Sixteen candidates for a minibinder against a MerR-type DNA-binding domain

The target is the transcription regulator MerR DNA-binding domain-containing protein from Nonomuraea diastatica, possibly a single domain of it.

Target sequence: MCVEWLHLCVNLRASGMPLPAIRQYAHLIRQGAGNEEDLLALLRRHRGEVTTQIEQPTENLDPINHRIAHYADQLARATTGPIRCAPAATDA

Starting binder sequence: SLSKEEKEERVEWILKKVMEFIRRNGTEDPEEILFVILDILEEEDNEDEEEIFDEVLRKLIEIFKNR

The two are predicted to dock like this:
């Protein structure tokens, strides 16, 4: 219980639980037994927020990947695209 | 918006208070330690409280692991 509960708080913070929510969690615990419904609701809300955080970066990968492909293609065309032979070869 | 030095001083101050609490009460109950930290942070309304909270927790875990 000693260090493991502190690790829970660190994990909640690392996964994005804002300090006001940590305070709410602490207040419910301070009130003693009988707040399990509220504690569960608080953690379920945070789970939903974390799930959204995971889904949002995953959804953002598609536009990022499209932009990477776009610039990679532009770079490839600048170096290996249409014939860019010796300067005299194409103007004649 | 505290300087890096001010943040470090605040973290060390809070750690000192937590260790005093532990010594006085003979307890390392993490929930009670959390209450102490949060009560101290509520006394000051600053934008850096989350960073200070995180650093205090990290250092407490380090202290308890070395025991």

No experiment stands behind any of what follows: the structures and the binding outcomes alike are model predictions.

The first candidate carries Glu5Arg, in helix 1 of the binder, and its predicted consequence for binding is that binding holds at about the same level. Glu5 has no steady contact with the target, and neither does Arg5. Reversing a charge here probably matters little because nothing on the target is near enough to feel it strongly. The starting design remains the working design.

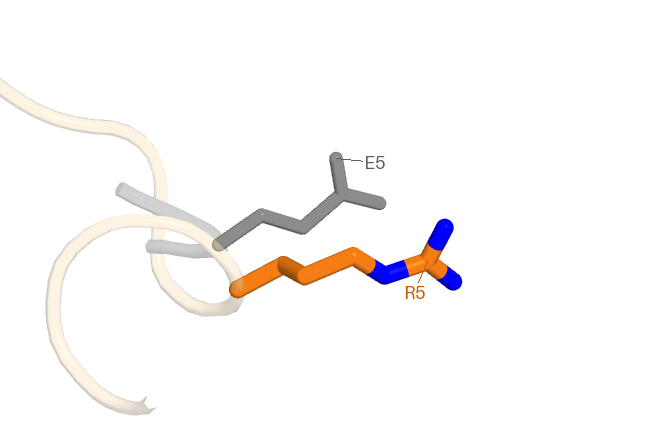
Close-up of Glu5Arg, with the old side chain in gray and the new one in orange; target residues would be blue, but none is close enough to be drawn. Throughout, dashed lines are the polar contacts of just the one model drawn; a bond that most other predictions lack is treated as absent in the text.

Now, when it comes to Glu31Val/Phe35Asp/Glu50Gln, predicted binding to the target gets better. On helix 2, Glu31 lies against the target's Trp5 and Ile29, while Val31 sits against Ala26, His27 and Arg30. Phe35, which covers Ala26, Ile29 and Arg30, gives way to Asp35, with a salt bridge to Arg23 and a hydrogen bond to His27. On helix 3, Glu50 has a salt bridge to Arg13, and Gln50 keeps only a packing contact with it. The binder's Asp39 also gains a salt bridge to Arg23, as Glu49 loses its own. The three mutations arrive together, so none can be credited alone. All three carry forward into the working design.

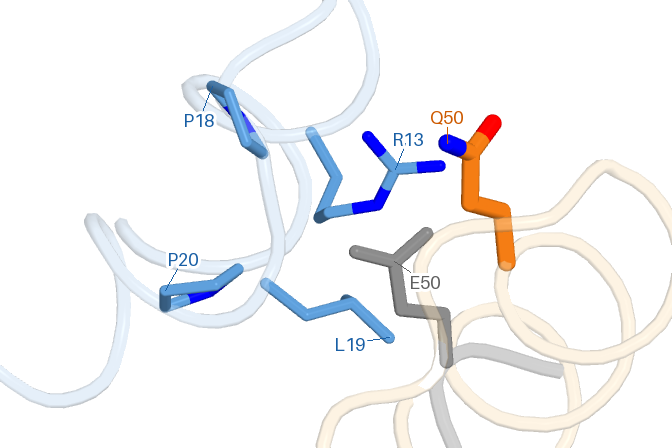
Close-up of Glu50Gln, with the target's Arg13, Pro18, Leu19 and Pro20.

The Val31Pro variant, set against the working design, is predicted to be a roughly equivalent binder of the target. Val31, near the start of helix 2, touches the target's Ala26, His27 and Arg30; Pro31 touches Trp5, Ala26, Ile29 and Arg30. Both side chains are small and nonpolar, which probably explains why one can stand in for the other on this largely greasy patch. Val31 stays in the working design.

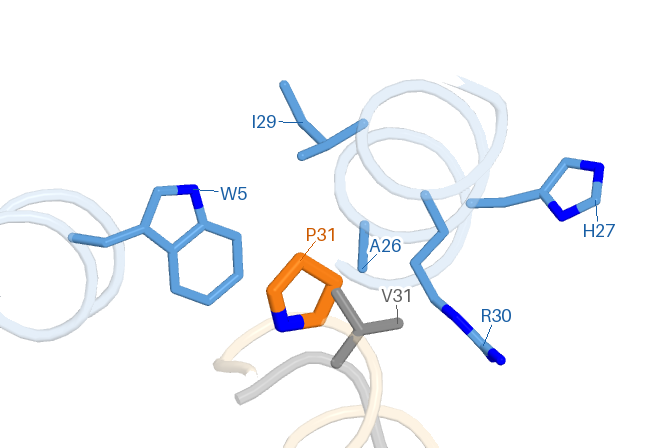
Close-up of Val31Pro, with the target's Trp5, Ala26, His27, Ile29 and Arg30.

Predicted binding of the binder to the target, given Phe53Tyr, drops. Phe53, on helix 3, rests on the target's Arg13 and Leu19. Tyr53 keeps both and adds Ile22, so the contact list does not account for the loss. One possible reason is the polar hydroxyl that tyrosine brings to a site lined partly by Leu19 and Ile22. The working design keeps Phe53.

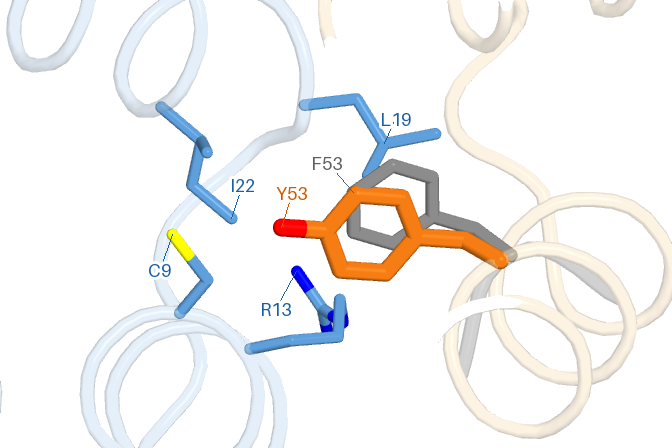
Close-up of Phe53Tyr, with the target's Cys9, Arg13, Leu19 and Ile22.

It is Leu38Lys whose computed consequences come next: binding worsens by a large margin. Leu38, on helix 2, lies against the target's Leu19 and Arg23. Lys38 still reaches Arg23 but loses Leu19. The likely reason is that a greasy contact is given up and a positive charge is placed beside another positive charge. The working design keeps Leu38.

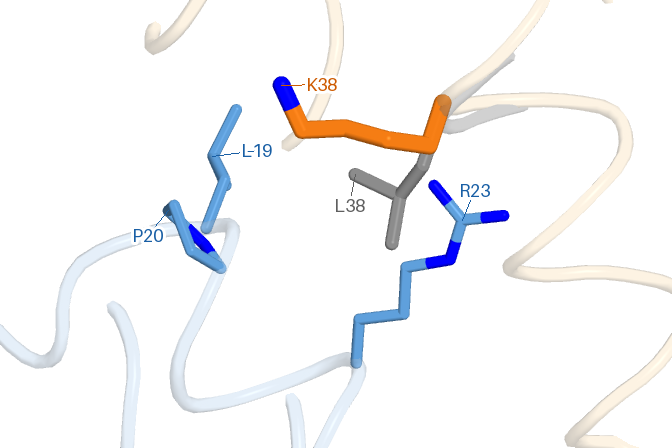
Close-up of Leu38Lys, with the target's Leu19, Pro20 and Arg23.

With Glu44Lys, in the loop between helices 2 and 3 of the binder, predicted binding to the target stays about where it was. Glu44 makes only slight contact with the target's Leu19, and so does Lys44. With so little contact on either side of the exchange, the change of charge probably has little to act on in this model. Glu44 stays in the working design.

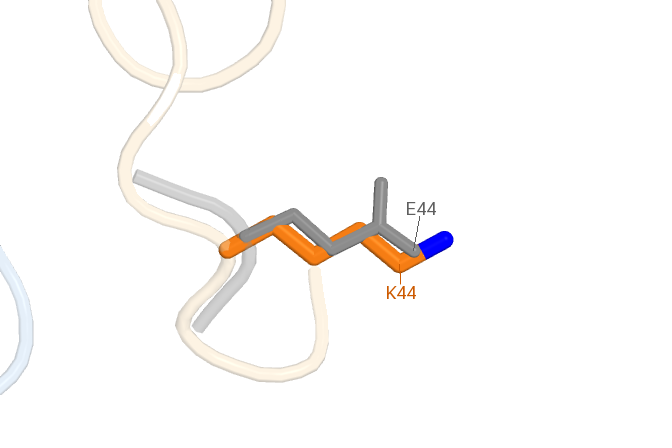
Close-up of Glu44Lys, where no target residue is close enough to be drawn.

The Asp35Glu variant, compared with the working design, is predicted to bind the target about equally well. Asp35, on helix 2, has a salt bridge to the target's Arg23 and a hydrogen bond to His27. The longer Glu35 gives up both and forms a salt bridge to Arg30 instead. The negative charge thus trades one arginine partner for another, which may be why the outcome barely moves. Asp35 remains in the working design.

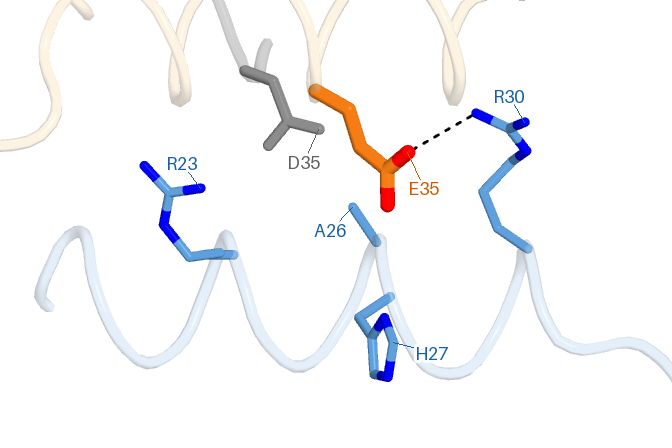
Close-up of Asp35Glu, with the target's Arg23, Ala26, His27 and Arg30.

Given Phe53Pro, predicted binding of the binder to the target drops steeply. Phe53 rests on the target's Arg13 and Leu19, whereas Pro53 keeps only Leu19. The neighboring Gln50 also loses its packing against Arg13, though its backbone gains a hydrogen bond to that residue. Proline removes the aromatic ring and fits poorly into the middle of a helix, so both the contact and the shape of helix 3 probably suffer. Phe53 stays in the working design.

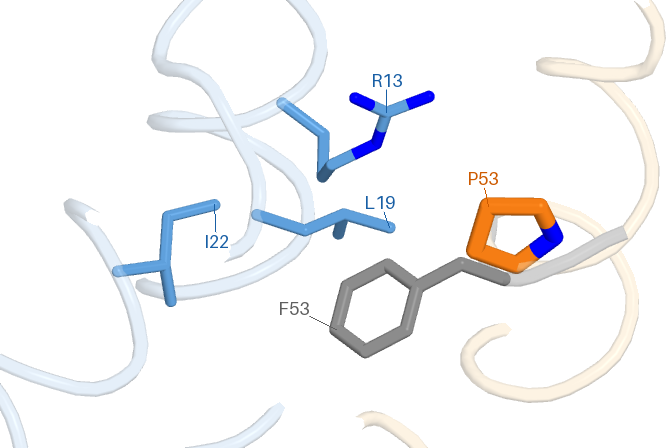
Close-up of Phe53Pro, with the target's Arg13, Leu19 and Ile22.

It is Pro30Leu whose predicted effect is reported here: binding holds at about the same level. Pro30, at the start of helix 2, touches the target's Cys2 and Trp5; Leu30 touches Trp5 and Leu6. Both are nonpolar, and they share Trp5, so the exchange is probably close to like for like. Elsewhere the binder's Gln50 gains a hydrogen bond to Arg13, and Phe64 loses Cys2. The working design keeps Pro30.

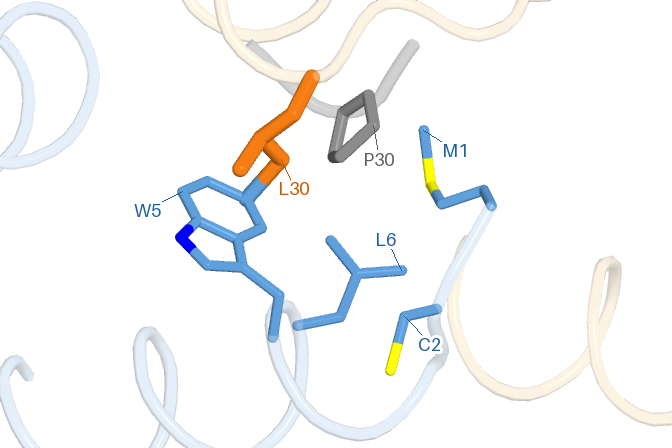
Close-up of Pro30Leu, with the target's Met1, Cys2, Trp5 and Leu6.

When it comes to Asp35Leu, predicted binding to the target gets better. Asp35 has its salt bridge to the target's Arg23 and its hydrogen bond to His27; Leu35 has neither, and instead lies against Arg23, Ala26 and Arg30. A likely reason is that leucine offers more nonpolar surface to Ala26 and to the carbon-rich parts of the two arginines. Contacts shift nearby too, with the binder's Val31 gaining Trp5 and Phe64 losing Cys2 and Leu6. Leu35 carries forward, joining Val31 and Gln50 in the working design.

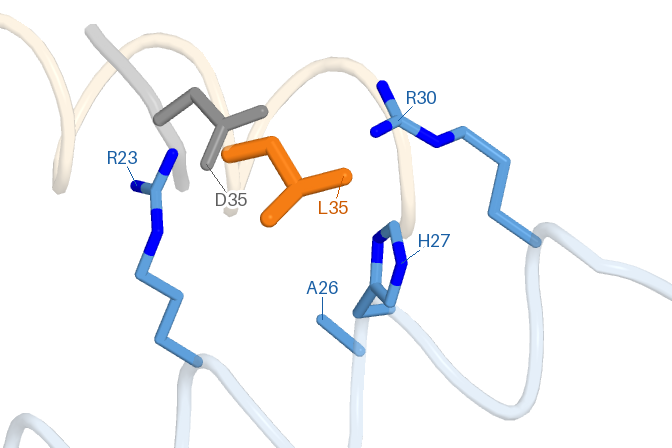
Close-up of Asp35Leu, with the target's Arg23, Ala26, His27 and Arg30.

The Leu60Val variant, set against the working design, is predicted to be a stronger binder of the target. Leu60, on helix 3, only grazes the target's Leu6, and Val60 only grazes Met1 and Leu6, so its own contacts explain little. Other changes appear across the interface: the binder's Leu34 gains Leu6, the backbone of Leu38 gains a hydrogen bond to Arg23, and Glu44 now rests on Leu19, while Pro30 loses Trp5 and Leu38 loses Ile22. Whether these shifts cause the gain is unclear. Val60 carries forward into the working design.

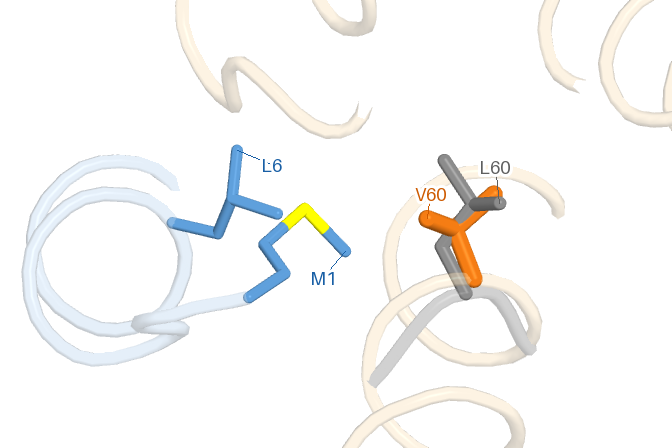
Close-up of Leu60Val, with the target's Met1 and Leu6.

Given Asp29Asn, in the loop just before helix 2 of the binder, predicted binding to the target stays about level. Asp29 makes slight contact with the target's Met1, and Asn29 does the same. The two side chains are similar in size, and the charge that is lost has no recorded partner on the target, which probably makes the exchange neutral. Asp29 stays in the working design.

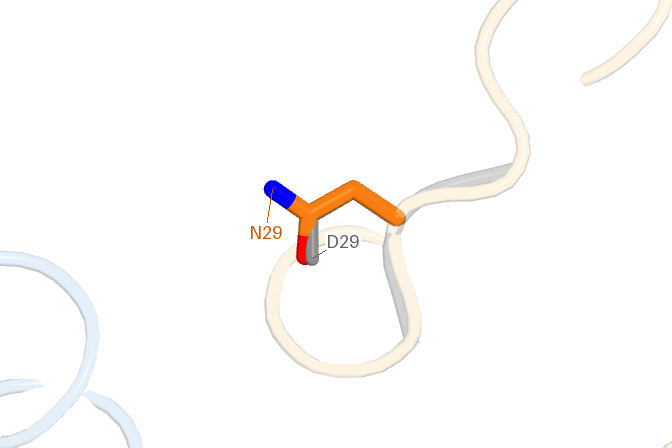
Close-up of Asp29Asn, where no target residue is close enough to be drawn.

Leu38Met/Asp54Asn/Leu57Phe is next, and its predicted consequence is that binding worsens by a large margin. In the working design, Leu38 covers the target's Leu19 and Arg23, Asp54 has a salt bridge to Arg13, and Leu57 sits among Leu6, Cys9 and Val10. For the triple mutant, the model settles on no reliable placement against the target, so there are no new contacts to compare. Losing the negative charge opposite Arg13 may contribute, but the three mutations cannot be separated. The working design keeps Leu38, Asp54 and Leu57.

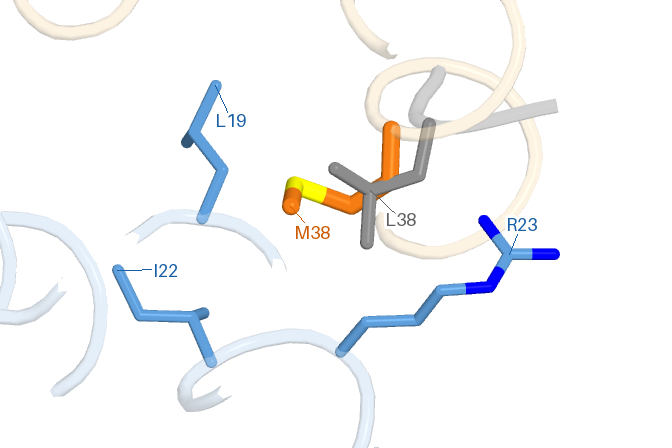
Close-up of Leu38Met, with the target's Leu19, Ile22 and Arg23.

With Asp29Asn/Gln50Asp/Lys65Glu, predicted binding to the target stays about where it was. Asn29 loses its slight touch on the target. Gln50 has a hydrogen bond to the target's Arg13 and rests on Leu19; Asp50 has a salt bridge to Arg13 instead. Lys65, near the end of helix 3, has no steady contact, while Glu65 reaches Val3 and forms a hydrogen bond to His7. Arg23 also changes partner, from the binder's Glu44 to its Glu42. Gains and losses may roughly cancel. None of the three mutations is carried forward.

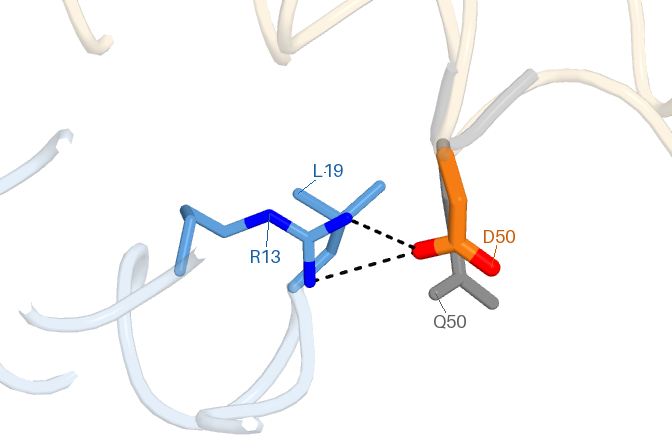
Close-up of Gln50Asp from this triple mutant, with the target's Arg13 and Leu19.

The Val36Lys variant, beside the working design, is predicted to be a roughly equivalent binder of the target. Val36 is on helix 2 but has no steady contact with the target, and Lys36 has none either. The added charge therefore probably has little direct effect on the interface. Val36 stays in the working design.

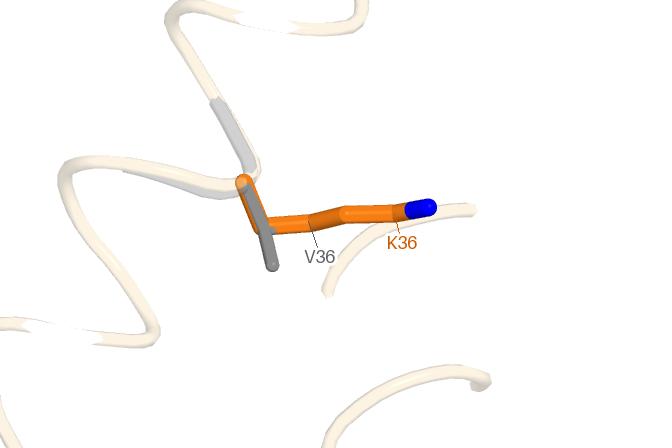
Close-up of Val36Lys, where no target residue is close enough to be drawn.

Predicted binding of the binder to the target, given Gln50Asp alone, stays about level. Gln50's hydrogen bond to the target's Arg13 is replaced by a salt bridge from Asp50, and the contact with Leu19 is lost. Both side chains give Arg13 a polar partner, which may be why they come out alike. As in the triple mutant, Arg23 pairs with the binder's Glu42 rather than Glu44. Gln50 stays.

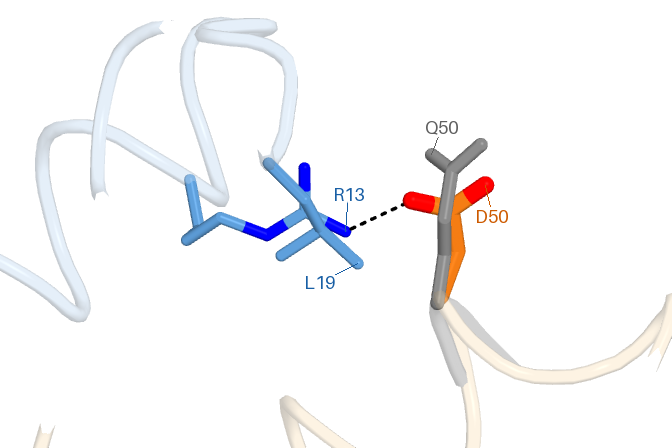
Close-up of Gln50Asp as a single mutation, with the target's Arg13 and Leu19.

The best design overall is therefore the one that took on Leu60Val. It differs from the start by Glu31Val, Phe35Leu, Glu50Gln and Leu60Val, and it is predicted to bind far better than the starting design, with a confidently modelled interface.

Final binder sequence: SLSKEEKEERVEWILKKVMEFIRRNGTEDPVEILLVILDILEEEDNEDEQEIFDEVLRKVIEIFKNR

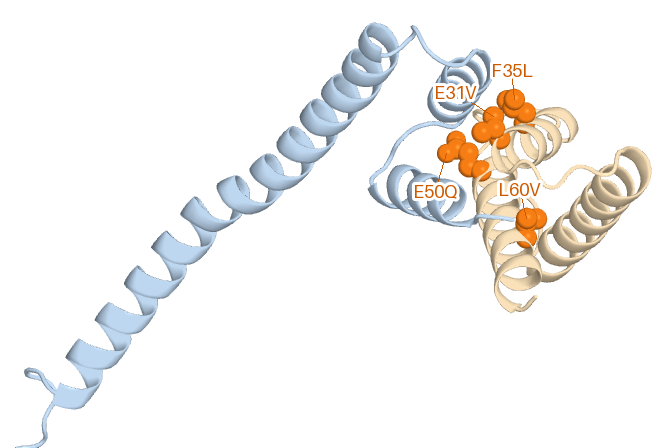
The whole final complex, with the target in pale blue, the binder in pale orange, and the side chains that differ from the start shown as orange spheres.

What the predictions favor for this target is a greasy two-helix surface with acidic groups placed opposite its arginines. On helix 2, Leu38 faces Leu19 and Arg23 and should stay nonpolar; lysine there is costly. Position 35 does better with leucine than with aspartate, whereas glutamate merely matches aspartate. Leucine was never compared directly with the original phenylalanine. Positions 30 and 31 accept small or medium nonpolar side chains, including proline, against the patch around Trp5.

On helix 3, position 53 wants phenylalanine, since tyrosine weakens predicted binding and proline weakens it severely. Position 50 needs a polar partner for Arg13, and glutamine and aspartate serve about equally. Asp54 also pairs with Arg13, and Leu57 fills the pocket formed by Leu6, Cys9 and Val10. Both look worth keeping, though they were changed only together with Leu38, so that lesson is tentative. Valine at position 60 helps for reasons the contacts leave open.

The things to avoid are positive charge beside Arg23 at position 38, and proline in the middle of helix 3. Mutations at positions with little or no target contact, such as 5, 29 and 36, are predicted to change little.